The target was an HMG box domain-containing protein from Oxyuridae: MAPKAEGRKKKDPNAPKQPLSAYFLWLSENRERIKTEHPDAKITEISKIAGAEWGQITDKTRWEEMAKKEKERYQREMTAYEQSKQQ

The starting binder was a nanobody, numbered sequentially along its chain: EVQLVESGGGLVQPGGSLRLSCAASDYRFSRYIMGWYRQAPGKGREFVAAIDVIGGTDYADSVKGRFTISRDNSKNTVYLQMNSLRAEDTAVYYCAAAGPFTGEWSYWGQGTQVTVSS

Folding the sequences together gives this model.
């Protein structure tokens, strides 16, 4: 069991953002609509509703392709970020 | 499966501030909704704040404007910044994690005590 990092690590605003999965890319496009449709729902209820909607989608190719591009973007940005830290 | 360990509690004067941390032992931390609940003596556990995977937040009305939830997925850690503390904020604060599809709070920490007292 290894302890997690100490408090010396700070969020680097120049570090690339983590890539989102297909579901979370779809969620980022749809969360506001779902909140508008369910104005009293708590964050976990929004998550249940969103999960149910995602489960009903038969063709997820669009978001799976977006997730692949996100992973490629992240890999490119991490390479550039690591090089910039040399100085 | 997910182990959650809270820290940062303590004794503070009214109007003071504390920052709670919750470290998760699971590399899948980035997939969970993270939240904070609290339980005062003789009362039920009540919702305080939550943050989803894409950064959306939700707060109990009693803490809006005073508490801020945030997460750092690179450290598998969720934070609760508590400002302008009041006596009624005295409670054991629990970190919790919910699955992104079920919305069920399935994992809980053991809690950290926050006491607001002059």

All structures and binding outcomes here were computed, and none was measured in an assay.

## Round 1: P100I

Binder P100, in CDR3, rested on target F24 and hydrogen-bonded through its backbone to target S47. P100I was predicted to improve binding and became the best design so far. Isoleucine kept the backbone bond and lay against target Y23 instead, its branched hydrocarbon side chain probably suiting this aromatic patch better than the compact proline ring.

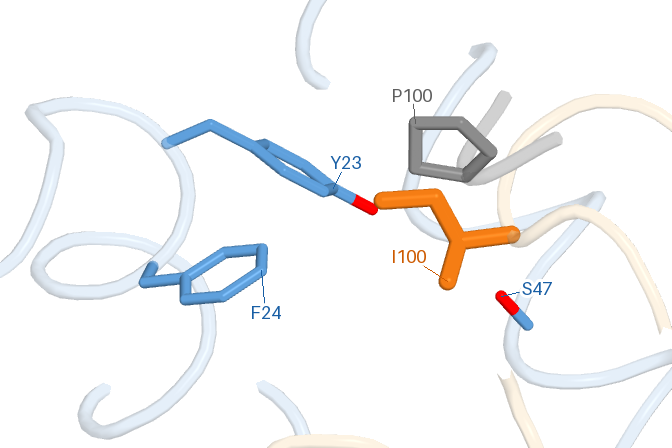
P100I near target Y23, F24 and S47, with the old side chain gray, the new one orange and target residues blue. Throughout, dashed lines are the polar contacts of just the one model drawn; the text goes by what most predictions agree on, which may be fewer bonds.

## Round 2: G56L+I100V+G103P

In CDR2, G56 grazed target R31 and I43; in CDR3, I100 met target Y23 and S47, and G103 brushed target T44. Applied to the best design so far, G56L+I100V+G103P disfavored predicted binding and was dropped. The variant could not be placed reliably. A shorter side chain at 100 or a stiffer CDR3 might have been responsible.

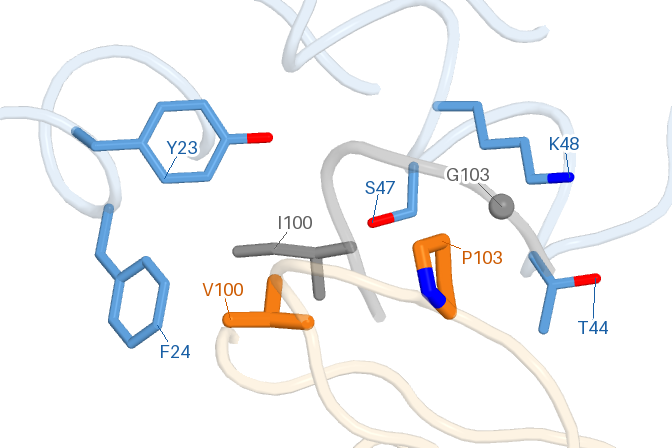
I100V and G103P near target Y23, F24, T44, S47 and K48.

## Round 3: D52T

D52, in CDR2, formed a salt bridge with target R31 and lay against target I43. One would have expected the D52T variant to bind much more weakly than the best design so far. No dependable pose emerged. Neutral threonine could not replace the charge pairing, suggesting that the salt bridge anchored this loop.

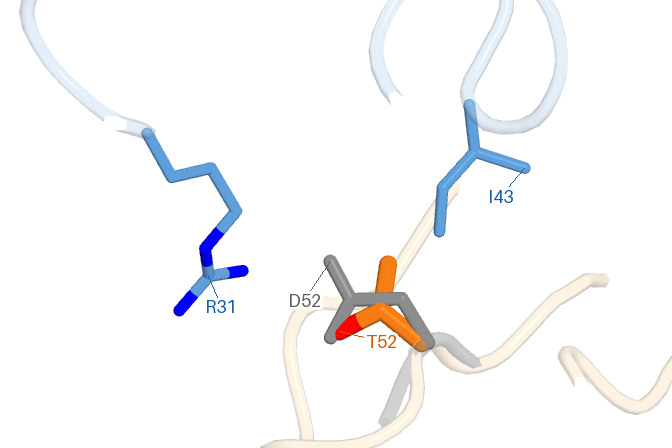
D52T, laid onto the earlier pose, near target R31 and I43.

## Round 4: V53T+G56Y+F101L

In CDR2, V53 touched target F24 and G56 skimmed target R31 and I43, while CDR3's F101 contacted target Y23 and G51. V53T+G56Y+F101L produced roughly equivalent predicted binding and was not kept. T53 still met target F24, Y56 leaned on target R31, and L101 only brushed target K48. Gains and losses may have cancelled, or each may have been minor.

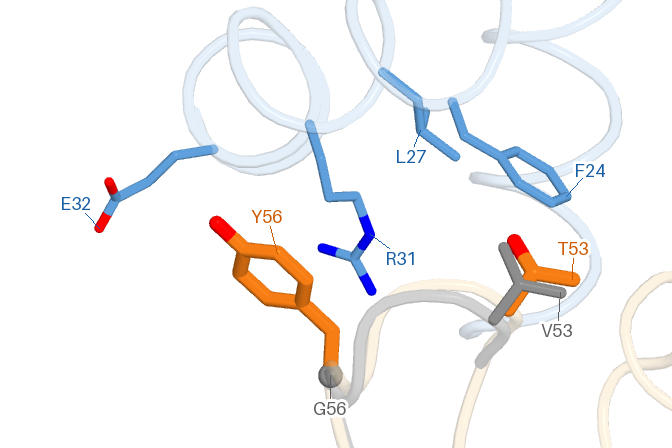
G56Y and V53T near target F24, L27, R31 and E32.

## Round 5: G56K

Binder G56 had only marginal contact with target R31 and I43. G56K had essentially no effect on predicted binding and was left out. Lysine lay along target R31, while binder I54 lost touch with target S28. Position 56 seemed to have room for large side chains but little to gain from them.

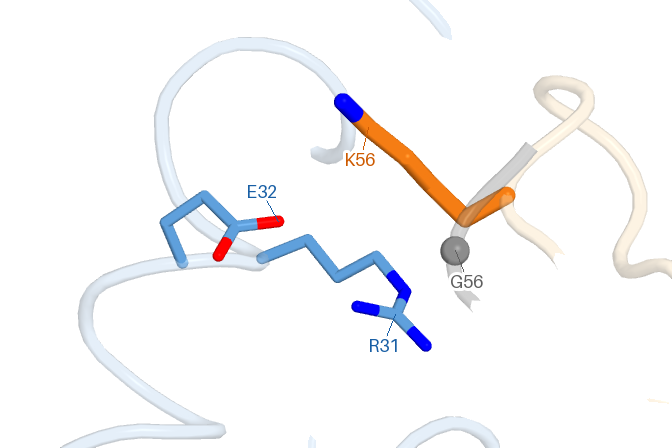
G56K near target R31 and E32.

## Round 6: R31K+I33S+D52E

In CDR1, binder R31 grazed target F24 and I33 rested on target T44; D52 held the salt bridge to target R31. Applied together, R31K+I33S+D52E strongly disfavored predicted binding and was discarded. The pose was uncertain. Glutamate kept the charge but may have been too long for the bridge, and serine removed nonpolar surface; neither effect was isolated.

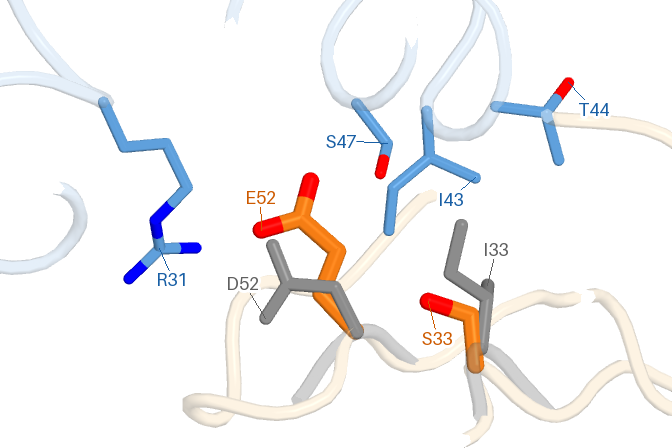
D52E and I33S, laid onto the earlier pose, near target R31, I43, T44 and S47.

## Round 7: D52E+D58F+G103L

D52 paired with target R31, both D52 and CDR2's D58 touched target I43, and G103 skimmed target T44. The D52E+D58F+G103L variant was expected to bind far more weakly than the best design so far. It had no trustworthy placement. D52E was again a suspect, though added bulk at 58 or 103 could also have crowded the interface.

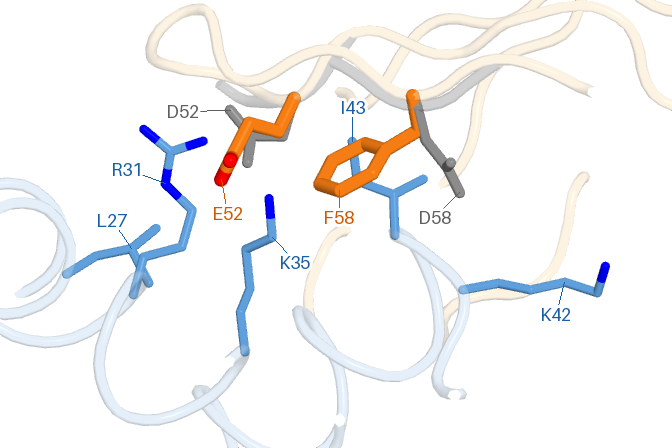
D52E and D58F, laid onto the earlier pose, near target L27, R31, K35, K42 and I43.

## Round 8: R31M

Binder R31 made only glancing contact with target F24. R31M produced about equivalent predicted binding and was not adopted. Methionine settled against that ring, but the contact apparently added little, and the binder's positive charge here seemed dispensable.

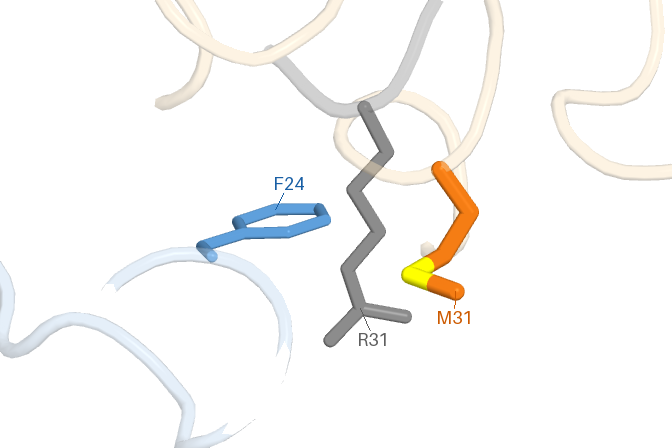
Binder R31M near target F24.

## Round 9: I51V+D58P+F101L

In CDR2, I51 brushed target I43 and D58 sat against it, while F101 touched target Y23 and G51. I51V+D58P+F101L was predicted to weaken binding greatly and was set aside. No reliable complex resulted. Because F101L had been tolerated among the round 4 changes, suspicion fell on CDR2, where proline could have distorted the backbone.

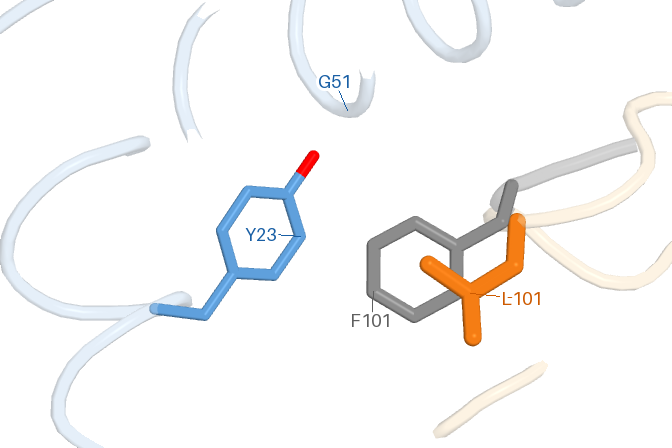
F101L, laid onto the earlier pose, near target Y23 and G51.

## Round 10: I33V+I54V+D58Y

I33 contacted target T44, CDR2's I54 lay across target L27, S28 and R31, and D58 met target I43. Applied to the best design so far, I33V+I54V+D58Y heavily disfavored computed binding and was dropped. Its placement was unresolved. Trimming the isoleucines may have loosened the nonpolar fit, but the replacement of D58 was an equally plausible cause.

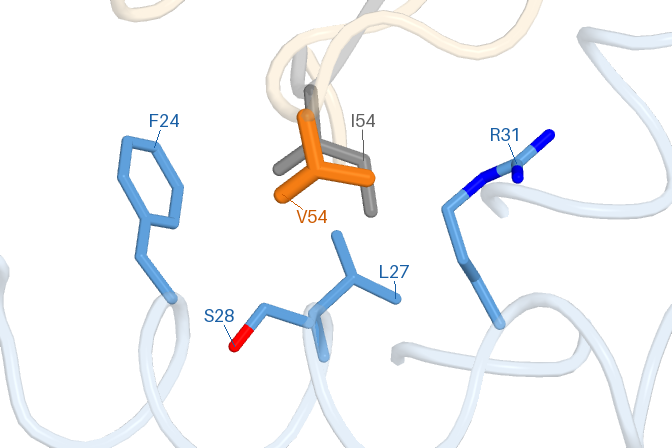
I54V near target F24, L27, S28 and R31.

## Round 11: G103D

Binder G103 lay just within reach of target T44. One would have expected the G103D variant to bind more weakly than the best design so far, which therefore stood. With the pose uncertain, contacts offered no explanation. Proline and leucine here had also appeared in poorer designs, so CDR3 may have needed glycine's small size or flexibility.

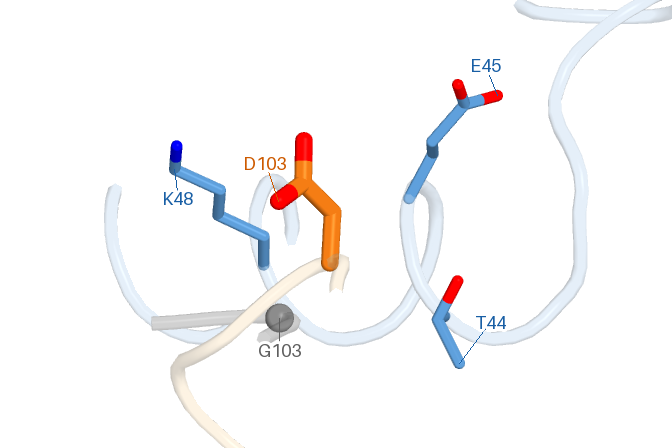
G103D near target T44, E45 and K48.

## Round 12: I54F

Binder I54 rested on the helical target residues L27, S28 and R31. I54F produced much tighter predicted binding and became the best design so far. Phenylalanine kept those contacts and also reached target F24, its broad ring probably covering the helix face more fully.

The pose shifted as well. Binder Y27 reached target Q18, binder R31 hydrogen-bonded to the backbone of target P19, and I33 met target I43. Meanwhile, binder A50 left target I43 and I100 lost its bond to target S47.

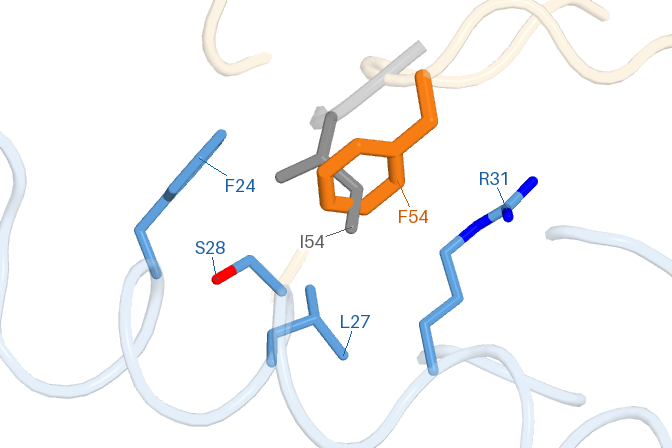
I54F near target F24, L27, S28 and R31.

## Round 13: R28F+D52E+D58L

Binder R28, in CDR1, had no consistent target contact, and D52 bridged to target R31. D58 now touched target K42 and I43 and hydrogen-bonded to the latter's backbone. R28F+D52E+D58L was predicted to weaken binding sharply and was discarded. No credible pose was found, plausibly because leucine could not make D58's side-chain hydrogen bond and glutamate altered the bridge geometry.

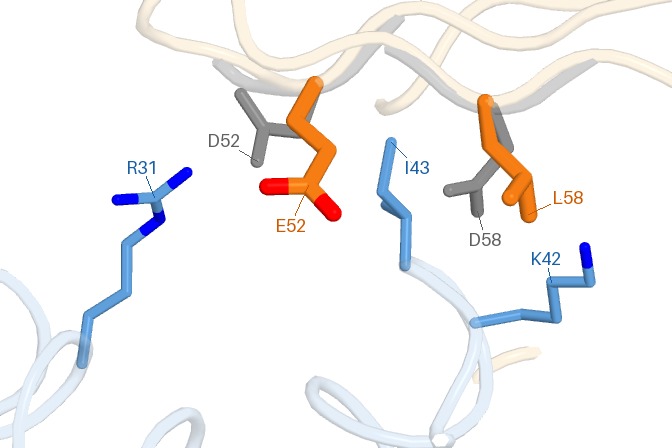
D52E and D58L, laid onto the earlier pose, near target R31, K42 and I43.

## Round 14: I100L

I100 now lay among target Y23, F24 and L27, with a backbone hydrogen bond to Y23. Applied to the best design so far, I100L was about neutral for predicted binding, so isoleucine stayed. Leucine kept the bond and the contacts with target F24 and L27, though it no longer nestled against Y23. Nonpolar bulk seemed to matter more than exact branching.

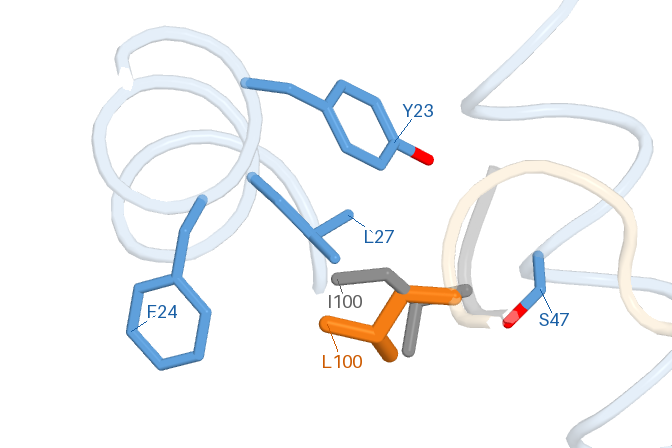
I100L near target Y23, F24, L27 and S47.

## Round 15: R31E

Binder R31 hydrogen-bonded to the backbone of target P19. The R31E variant was expected to bind about as tightly as the best design so far and was not adopted. Glutamate gave up that bond and rested on target F24. Tolerance of a charge reversal, like that of methionine earlier, suggested a permissive position.

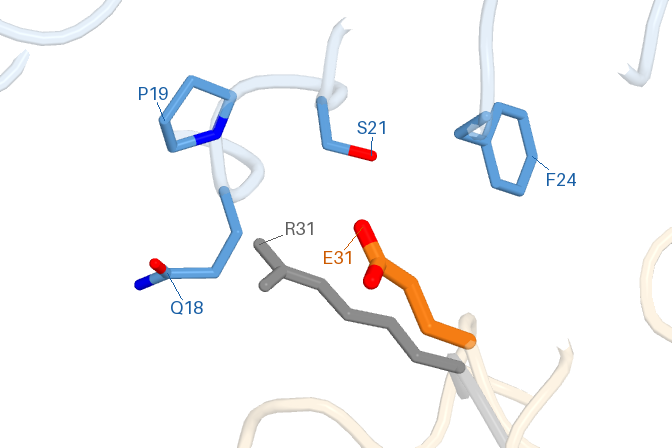
Binder R31E near target Q18, P19, S21 and F24.

## Round 16: D58W

Binder D58 lay against target K42 and I43 and bonded to the I43 backbone. D58W produced far looser predicted binding and was dropped.

Tryptophan touched target K35, K42, I43 and I46 and bonded to the backbone of target A41 instead. Binder A50 and D52 gained contact with target I43 and R31, respectively, but I100 lost its bond to target Y23 and F101 left target W54. The wider contact apparently could not replace a small acid bonded to the backbone beside a lysine.

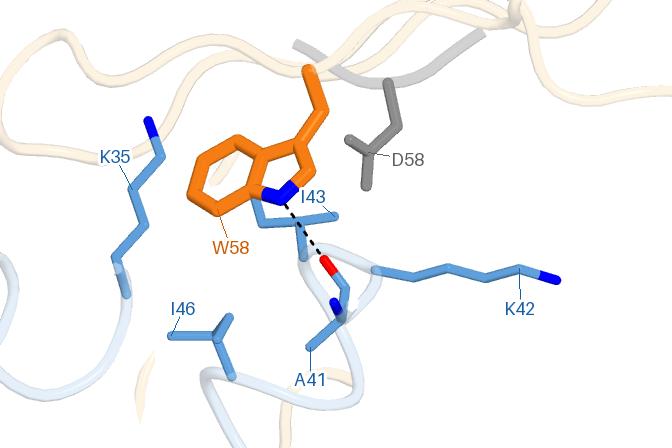
D58W near target K35, A41, K42, I43 and I46.

## Round 17: G56Y+I100E+T102G

G56 skimmed target R31 and I43, I100 sat among target Y23, F24 and L27, and CDR3's T102 grazed target K48. G56Y+I100E+T102G was predicted to weaken binding and was not kept.

In a shifted pose, Y56 lay on target R31 and hydrogen-bonded to target E32, G102 bonded through its backbone to target S47, and E100 retained only target F24. The binder's contacts with target Q18, P19 and G51 disappeared. A charge on the nonpolar patch was a likely cost, though I100E was not tried alone.

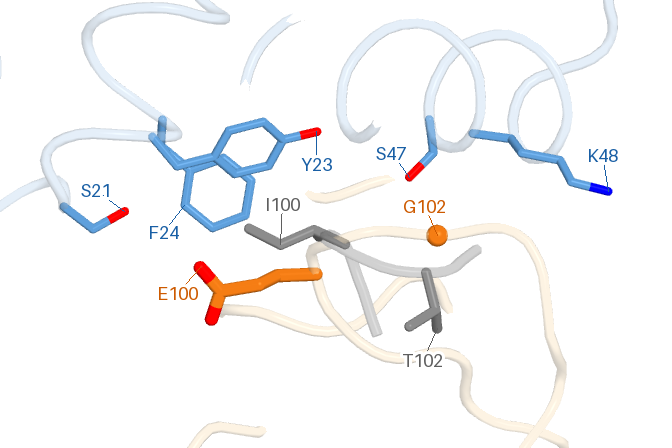
I100E and T102G, with the old binder laid onto the new pose, near target S21, Y23, F24, S47 and K48.

## Round 18: R31E+V53P+F101Q

Binder R31 bonded to the backbone of target P19, V53 touched target F24, and F101 contacted target Y23, G51 and W54. Applied to the best design so far, R31E+V53P+F101Q favored predicted binding and was carried forward.

E31 hydrogen-bonded to the backbone of target S21 and joined P53 against target F24, while Q101 kept only target Y23. A50 regained target I43, and I100 recovered its bond to target S47 but left F24. Since R31E alone had been neutral, the gain probably involved the other changes, perhaps through proline stiffening CDR2, but none could be credited individually.

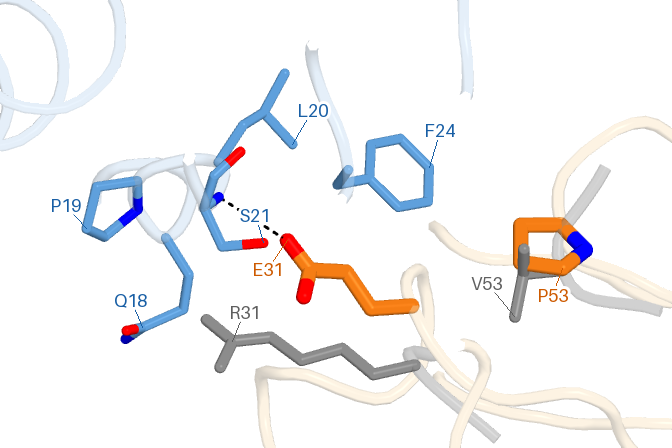
Binder R31E and V53P near target Q18, P19, L20, S21 and F24.

## What the predictions favored

The best design overall carried R31E+V53P+I54F+P100I+F101Q. It was predicted to bind far better than the starting nanobody, with moderate confidence in its interface.

Its sequence was: EVQLVESGGGLVQPGGSLRLSCAASDYRFSEYIMGWYRQAPGKGREFVAAIDPFGGTDYADSVKGRFTISRDNSKNTVYLQMNSLRAEDTAVYYCAAAGIQTGEWSYWGQGTQVTVSS

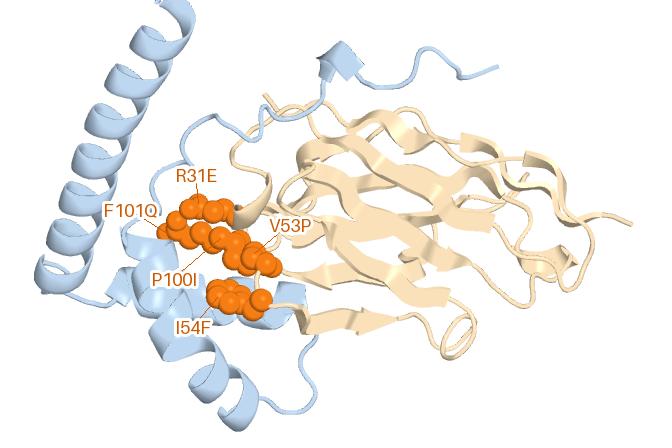
The final complex, with the target pale blue, the binder pale orange and side chains differing from the start as orange spheres.

The predictions favored nonpolar cover for the target helix bearing Y23, F24 and L27: phenylalanine at binder position 54, and isoleucine or leucine at 100. They also favored aspartate at binder 52, paired with target R31, and at 58, bonded to the backbone of target I43. Binder I33, A50 and W105 covered target I43 and T44, although their individual contributions were untested.

Binder positions 31, 53, 56 and 101 appeared more accommodating, and the best combination placed E31 and P53 against target F24 and Q101 against target Y23. The changes to avoid were any replacement of D52, D58 or G103 and, on evidence from combined changes only, smaller side chains at 33 or 54 and a charge at 100.